Target, a group-specific protein from Bacillus: MKENEKNVADKILEQLERRIDLIATKFMNGKSDRLESQKELEGIEGICRDILNTLYPIAEEKTKSINELFMKTSELLRV

Starting antibody Fv: VH: QVQLQQSGPRLVRPSQTLSLTCAISGDSISNSNYAWSWIRQSPSRGLEWLGRTLLYKKWFNDYAVSVKSRITVNPDTSRNQFTLQLNSVTPEDTALYYCARFILKGDDDYRDYWGQGTLVTVSS VL: QSALTQPASVSGSPGQSITISCTGTSSDVGGFNAVTWYQQHPDKAPKVLLYYVSGRASGVSSRFSGSKSGNTASLTISGLQAEDQADYHCSSPTRDNPNVFGGGTKLTVL

Modelled complex:
């Protein structure tokens, strides 16, 4: 029962992670400029926060990892 | 304790290449939680970010547009340092040059480290 | 040229509050919401005071606070002290740079 919830949560979180990673890699490969990348990241911030908060009790380690990826992607655009 | 120690010449002739080194102790250049930057400061231009190197899955370099055609920042993992090379310098490149470590991971322990600065004069 | 505008100087007496402005555009200060403030004492490297407009760096006093309205960010120093006398710089990401700085503000404590 809990294992099935975690498997579904992990799949959802993998898709979120892939979306954040795509923003970072497009910027690093020159496929998106800094302002476009910032707007894409802002555009998913609300849903990202909602997903991470909802799934945290089920998949603590993965939600923390994805939050760190989101923050590192944001810092990549500004440091 | 993290320390950034700068070295390099203080006088460079116009048209030559300015080369500076920033040696790191207390951390690793390969630490993916940080970006390793060069910043310069002059009375006429104030603070200017020049470029950075960082490890985010692969080595990534990013440069200010104003110098992008002339600048290279290279990590050296074997010596735990990173370098600045600025080609074809003019007197307008005269400045106090800093290396710095900035955090890429936005946690609560936000702390930057800077080198001691190197005043480079570009003059005949 | 600096893309961000700061007053050249501000002054205040001990115990007062002062505010330093940093004005950019919708493509930097307004667009990124990521203004950083630096303090620089004479003959020293700058250090980060605030990041992401209002987050305080490690060890920075709560007397330092930041805000943003539209394209203008503000650094407020409350309970002004003699050691606050320094240069203050703002920066923001732009389309082309992760850090474009303001011209700097010299704070004098009277």
């Amino acid at each position: 029962m809990k294992e099935n919830e975690k498997n579904v949560a992990d799949k959802i979180l993998e898709q979120l992670e892939r979306r954040i990673d795509l923003i970072a890699t497009k910027f690093m490969n020159g496929k998106s400029d800094r302002l476009e990348s910032q707007k894409e990241l802002e555009g998913i911030e609300g849903i990202c926060r909602d997903i991470l908060n909802t799934l945290y009790p089920i998949a603590e380690e993965k939600t923390k990892s994805i939050n760190e990826l989101f923050m590192k992607t944001s810092e990549l655009l500004r440091v | 304790q993290v320390q950034l120690q700068q070295s390099g010449p203080r006088l460079v002739r116009p048209s030559q290449t300015l080369s500076l080194t920033c040696a790191i102790s207390g951390d690793s250049i390969s630490n993916s939680n940080y970006a390793w930057s060069w910043i310069r400061q002059s009375p006429s231009r104030g603070l200017e970010w020049l470029g950075r190197t960082l490890l985010y899955k692969k080595w990534f370099n990013d440069y200010a547009v104003s110098v992008k055609s002339r600048i290279t920042v290279n990590p050296d993992t074997s010596r735990n340092q990173f370098t600045l090379q600025l080609n074809s310098v003019t007197p307008e490149d005269t400045a106090l040059y800093y290396c710095a470590r900035f955090i890429l991971k936005g946690d609560d322990d936000y702390r930057d480290y800077w080198g001691q600065g190197t005043l480079v004069t570009v003059s005949s | 040229q600096s893309a961000l505008t700061q007053p050249a100087s501000v002054s205040g007496s001990p115990g007062q509050s002062i505010t330093i402005s940093c004005t950019g555009t919708s493509s930097d200060v307004g667009g990124f919401n990521a203004v950083t403030w630096y303090q620089q004492h004479p003959d020293k490297a700058p250090k980060v005071l605030l990041y992401y407009v209002s987050g305080r760096a490690s060890g920075v006093s709560s007397r330092f606070s930041g805000s943003k309205s539209g394209n203008t960010a503000s650094l407020t120093i409350s309970g002004l002290q003699a050691e606050d006398q320094a240069d203050y710089h703002c920066s923001s990401p732009t389309r082309d740079n992760p850090n474009v700085f303001g011209g700097g503000t010299k704070l004098t404590v009277l």

The site is mostly helical. Target residues A24, F27, M28 and L76 form a hydrophobic patch facing CDR-H2, D33 through Q38 lie mainly against the light chain, and the C-terminal stretch from E68 to V79 meets both chains. Binder residues carry H: (heavy) or L: (light), and target residues have no prefix. Numbering is sequential along each chain rather than by an antibody scheme.

Every structure and binding verdict here comes from computation, not experiment. Each design is built on and compared with the baseline, the best design so far.

## Design 1

H:I103F/H:K105R/L:R95D changes two charged contacts: H:K105 forms a salt bridge with E68, and L:R95 forms one with D33 while resting against L35. H:I103 only grazes E75 and V79.

Computed binding drops sharply, and the starting Fv remains the baseline. The complex cannot be modelled reliably, so the new contacts are unknown. An aspartate facing D33 would plausibly be repelled, but either heavy-chain mutation could contribute.

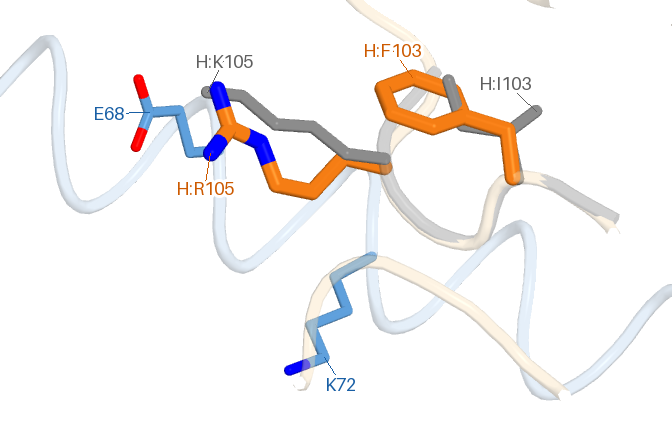
H:K105R and H:I103F, with old side chains in gray, new ones in orange, and target residues E68 and K72 in blue. Each close-up shows one of several predicted models, with close polar atoms joined by dashes; the discussion ignores those that don't recur across predictions.

## Design 2

In H:G106S/L:F32Y, the glycine sits at the fringe of M71 and E75, while the CDR-L1 phenylalanine lies against R34, L35 and Q38.

The design ranks lower and is dropped. H:S106 stays peripheral, L:Y32 merely brushes R34 and L35, and V79 loses its contacts with H:F102 and, at its backbone, H:R52. The added hydroxyl may keep the ring from settling where phenylalanine does.

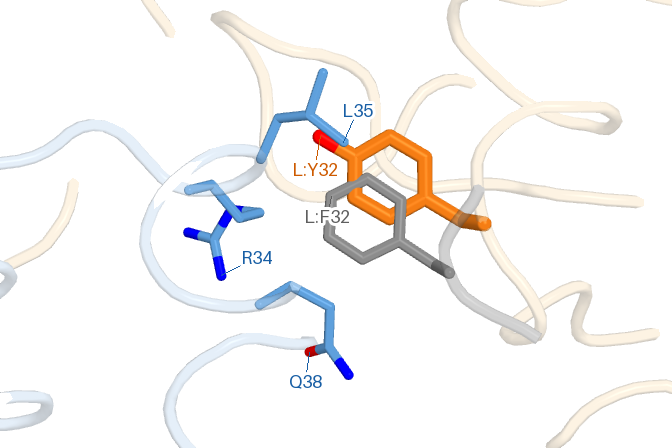
L:F32Y beside R34, L35 and Q38.

## Design 3

L:G31Y/L:T36N alters CDR-L1, where the glycine lightly touches Q38 and E42 and the threonine has no consistent target contact.

Computed binding goes down, so neither mutation is kept. L:Y31 reaches L35 and K39, but L:F32 stops packing against R34, as does L:R95 against D33, and H:Y56 loses its hydrogen bond to T73. The new ring may gain its contacts by displacing established ones.

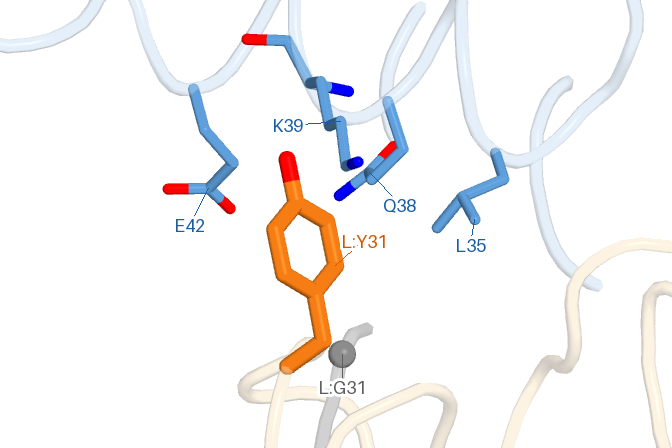
L:G31Y with L35, Q38, K39 and E42.

## Design 4

H:N33S/L:T94P replaces two rim residues in faint contact with K72 and R34, respectively.

It ranks below the baseline and is set aside. H:S33 makes no lasting contact and L:P94 skims Q38. V79 trades H:F102 for H:W49 and L:N99 and loses its backbone hydrogen bond from H:R52. Proline may reshape CDR-L3 enough to reseat the target's terminus.

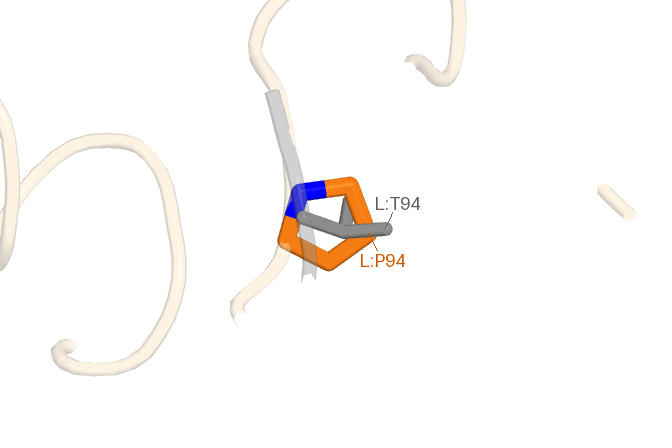
L:T94P, with the old binder overlaid on the new pose and no target residue near enough to draw.

## Design 5

H:N33G/H:Y56W/L:A34S spans three loops. H:N33 grazes K72, H:Y56 covers A24, M28 and K72 and hydrogen-bonds to T73, and L:A34 rests against R78.

Computed binding goes up, and all three mutations enter the baseline. H:W56 keeps the tyrosine's packing and extends it to T73 and L76. L:S34 stays against R78, which gains a hydrogen bond from L:T36. The larger indole plausibly covers the hydrophobic patch better, offsetting losses that include the T73 hydrogen bond and the H:K105 salt bridge, though no mutation is tested alone.

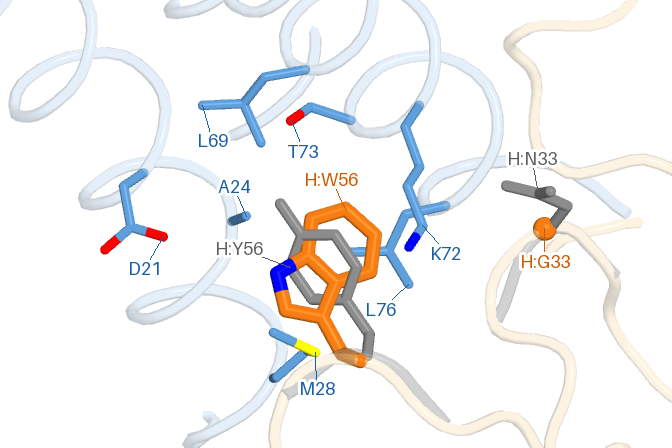
H:Y56W and H:N33G with target residues including A24, M28, K72, T73 and L76.

## Design 6

H:W56Y/L:Y52E returns tyrosine to the hydrophobic patch and replaces a CDR-L2 ring that hydrogen-bonds to S74 and E75 and lies against E75 and R78.

The design ranks far lower and is discarded. H:Y56 recovers its bond to T73, but L:E52 retains only a glancing contact with R78. Glutamate lacks the ring's packing surface and is probably repelled by E75, and the reversion may add to the cost.

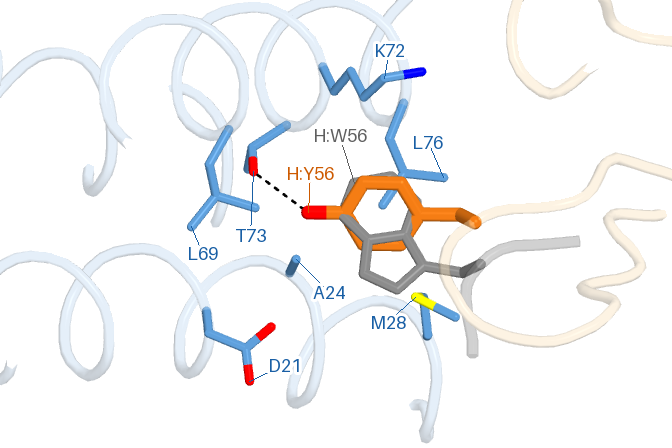
H:W56Y among A24, M28, L69, K72, T73 and L76.

## Design 7

H:L54F/L:T36I enlarges a CDR-H2 leucine that contacts L76 and removes a hydroxyl that now bonds to R78.

Computed binding falls steeply, leaving the baseline unchanged. H:F54 reaches M28 as well as L76, but H:F60 comes off F27 and L76, and H:F102 off V79. L:I36 has no stable target contact. Crowding between the CDR-H2 rings and the missing bond to R78 are both plausible causes.

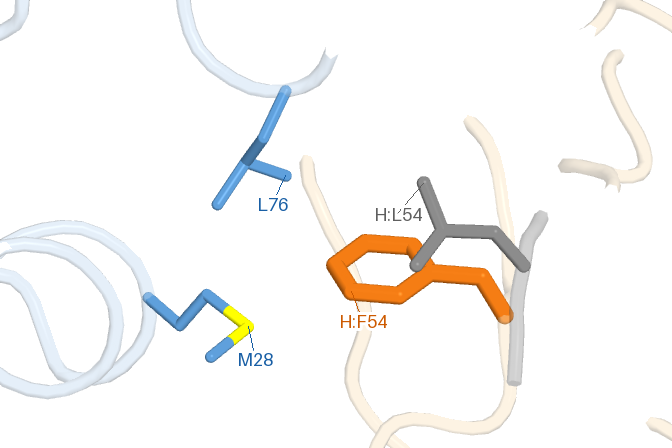
H:L54F next to M28 and L76.

## Design 8

H:W56Y/L:F32Y puts tyrosine in place of both the indole on the hydrophobic patch and the phenyl ring against R34, L35 and Q38.

This pair ranks far below the baseline and is not kept. H:Y56 covers only A24, M28 and K72, and L:Y32 holds L35 and Q38 but not R34. As in design 2, V79 loses H:F102 and its backbone bond from H:R52, suggesting that L:Y32 shifts how the target sits.

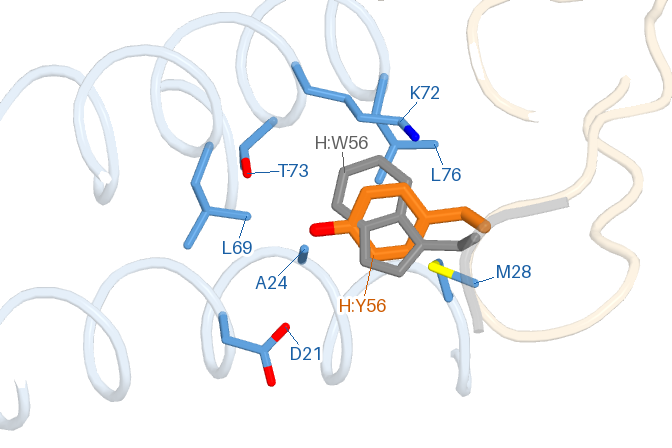
H:W56Y facing target residues including A24, M28, K72 and L76.

## Design 9

H:I103L/L:Y52R/L:R95L changes a marginal contact with E75, the tyrosine serving S74, E75 and R78, and the arginine engaging D33, R34 and L35.

Computed binding goes down, and the baseline stands. L:R52 bonds to S74 and forms a salt bridge with E75, but brings positive charge close to R78. L:L95 keeps only L35. The lost D33 pairing probably matters, and with opposite charges at E75 and R78, a neutral ring may suit L:52 better than either charge.

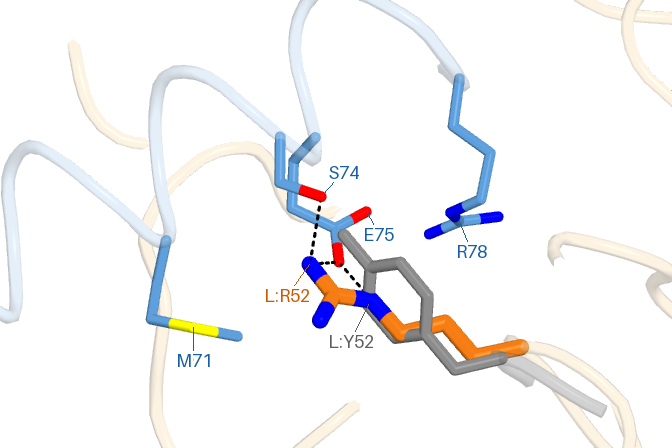
L:Y52R with M71, S74, E75 and R78.

## Design 10

L:T94W/L:R95H mutates neighbours in CDR-L3. The threonine just brushes R34, whereas the arginine pairs with D33, lies against L35 and makes a backbone hydrogen bond with R34.

The result ranks much lower and is dropped. L:W94 gains a backbone hydrogen bond to R34, but L:H95 only skims D33, R34 and L35. Histidine, shorter and mostly neutral, seems unable to supply arginine's reach and charge.

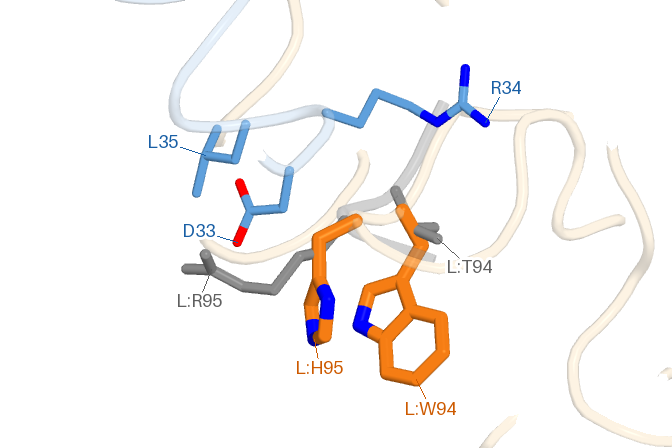
L:R95H and L:T94W alongside D33, R34 and L35.

## Design 11

In H:L54F/H:K105M/L:P98Y, the leucine contacts L76, the lysine now just grazes K72, and the CDR-L3 proline nestles against R34, R78 and V79.

Computed binding goes down by a wide margin, and nothing carries forward. H:M105 settles against K72 and H:F54 adds M28, while H:F60 again loses F27 and L76. L:Y98 makes no persistent contact, although L:P93 picks up R34 and V79. Tyrosine is probably too bulky for the proline's niche, and the repeated H:F60 loss supports crowding by H:F54.

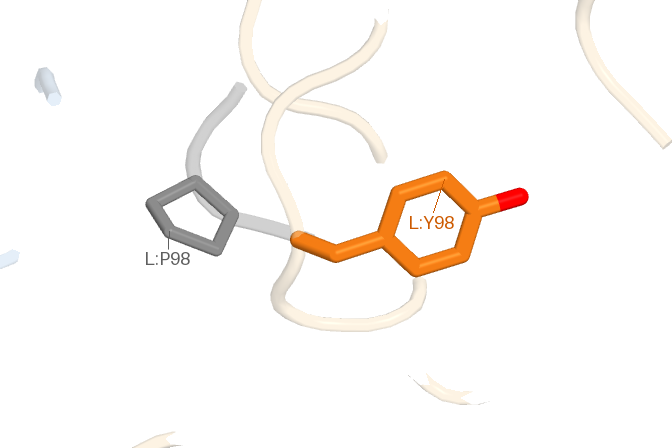
L:P98Y, with the old binder superimposed on the new pose and no target residue within drawing range.

## Design 12

H:W56Y/L:S34A reverses two mutations from design 5, at the indole on the hydrophobic patch and the serine against R78, while retaining H:G33.

It ranks lower, so the baseline keeps both residues. H:Y56 still reaches A24, M28, K72 and L76 and exchanges packing for a hydrogen bond at T73. L:A34 still touches R78. The tryptophan, the serine or both therefore appear to help, and the contact changes hint at the tryptophan.

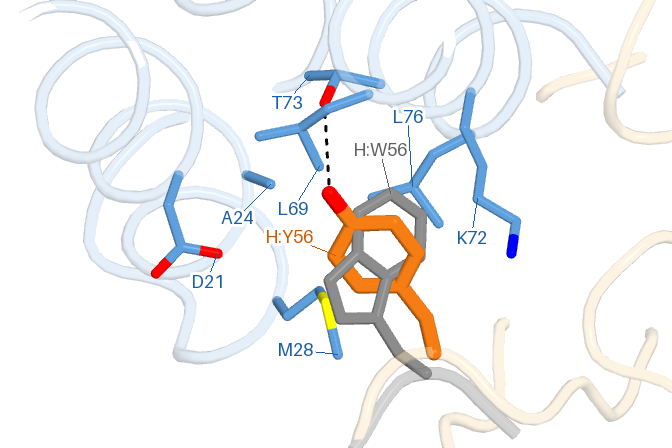
H:W56Y shown with A24, M28, K72, T73 and L76.

## Design 13

H:A35V/H:I103V enlarges a CDR-H1 alanine that scarcely reaches V79 and trims a CDR-H3 isoleucine at the edge of E75.

The design ranks higher and becomes the baseline. H:V35 now packs against V79, while H:V103 only brushes E75 and V79. Filling a small hydrophobic gap beside the terminal valine is the likeliest explanation, though the two mutations are not separated.

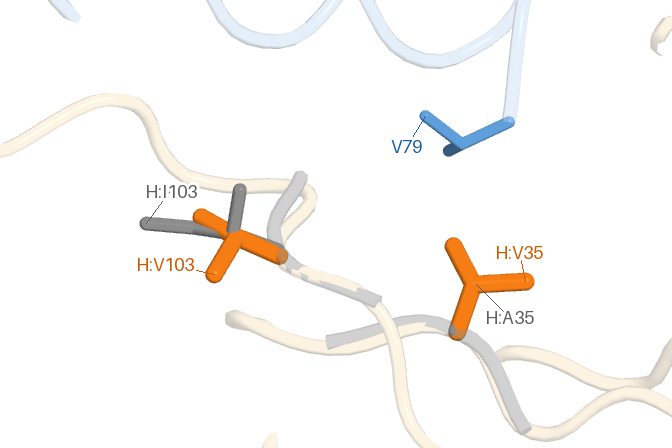
H:I103V and H:A35V around V79.

## Design 14

H:R52S/H:W56S/L:P93L replaces the arginine that hydrogen-bonds to the backbone of L76 and V79, the indole on the hydrophobic patch, and a proline against R78.

Computed binding plunges, and the mutations are discarded. No dependable model of the complex emerges, so contacts cannot explain the drop. Serine is presumably too short to reproduce either the arginine's bonds or the indole's coverage.

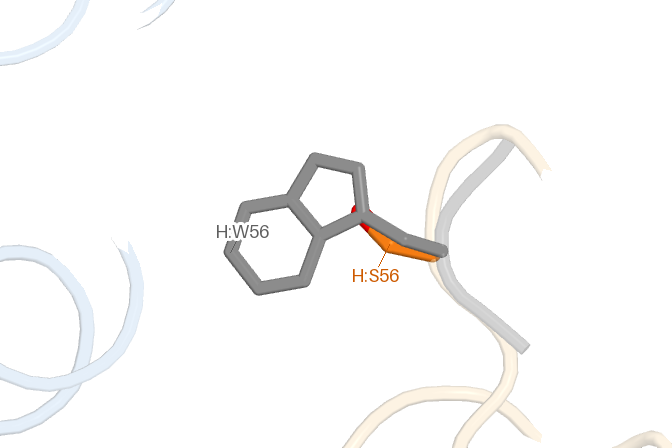
H:W56S, with the old binder laid over the new pose and no target residue close enough to show.

## Design 15

H:G106R/L:D96S/L:N97S changes a CDR-H3 glycine that now has no regular target contact, an aspartate with a backbone hydrogen bond to R34, and an asparagine that grazes R34.

Computed binding goes up, and all three are adopted. H:R106 lies against E75 and H:K105 against K72. The serines preserve their predecessors' contacts, and the L:R95 bond with R34 now runs backbone to backbone. Arginine may help by adding surface near an acidic residue, although no salt bridge to E75 appears, or the smaller serines may let CDR-L3 settle.

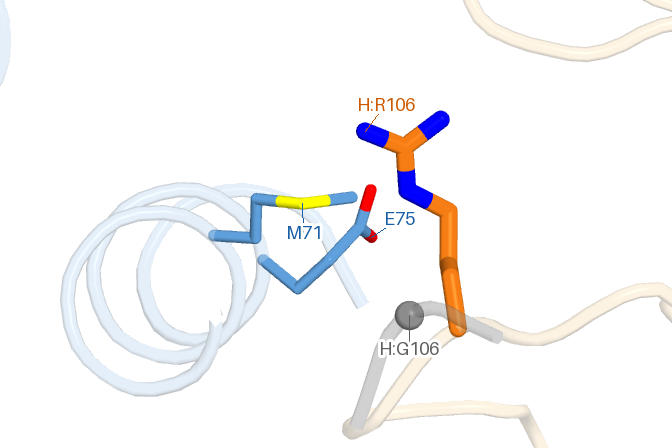
H:G106R near M71 and E75.

## The resulting Fv

Design 15 is the best overall and ranks far above the start, with a confidently predicted interface. It carries H:N33G/H:A35V/H:Y56W/H:I103V/H:G106R and L:A34S/L:D96S/L:N97S.

Its sequence: VH: QVQLQQSGPRLVRPSQTLSLTCAISGDSISNSGYVWSWIRQSPSRGLEWLGRTLLWKKWFNDYAVSVKSRITVNPDTSRNQFTLQLNSVTPEDTALYYCARFVLKRDDDYRDYWGQGTLVTVSS VL: QSALTQPASVSGSPGQSITISCTGTSSDVGGFNSVTWYQQHPDKAPKVLLYYVSGRASGVSSRFSGSKSGNTASLTISGLQAEDQADYHCSSPTRSSPNVFGGGTKLTVL

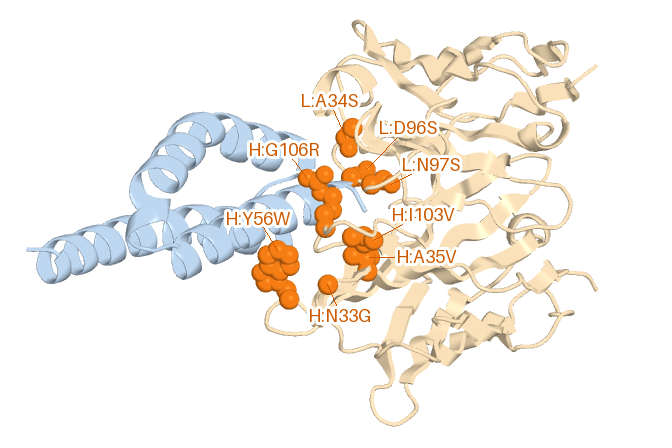
The whole final complex, with the target in pale blue, the binder in pale orange, and side chains that differ from the start as orange spheres.

## What the target wants

Mutations always come in groups here, so single-position preferences are inferences. On the hydrophobic patch, the predictions favor a broad aromatic at H:56, with a modest leucine at H:54 leaving room for H:F60. At the C-terminus they favor H:R52 bonding to the backbone, compact nonpolar H:V35 and L:P98 around V79, and small hydroxyl-bearing residues at L:34 and L:36 near R78.

Around E75, the preferred arrangement is a neutral, hydrogen-bonding ring at L:52, with H:L104 and H:R106 alongside. The D33 to Q38 stretch is best served by a long cation at L:95 and phenylalanine at L:32. Salt bridges from H:K57 to D21, H:D62 to R34 and H:K105 to E68 complete the modelled interface.

The predictions argue against charge at L:52, losing the arginine at L:95, shrinking H:52 or H:56, tyrosine at L:32, and bulky rings at H:54, L:31 or L:98. New contacts tend to be favored when the established packing around L76, V79 and R34 survives.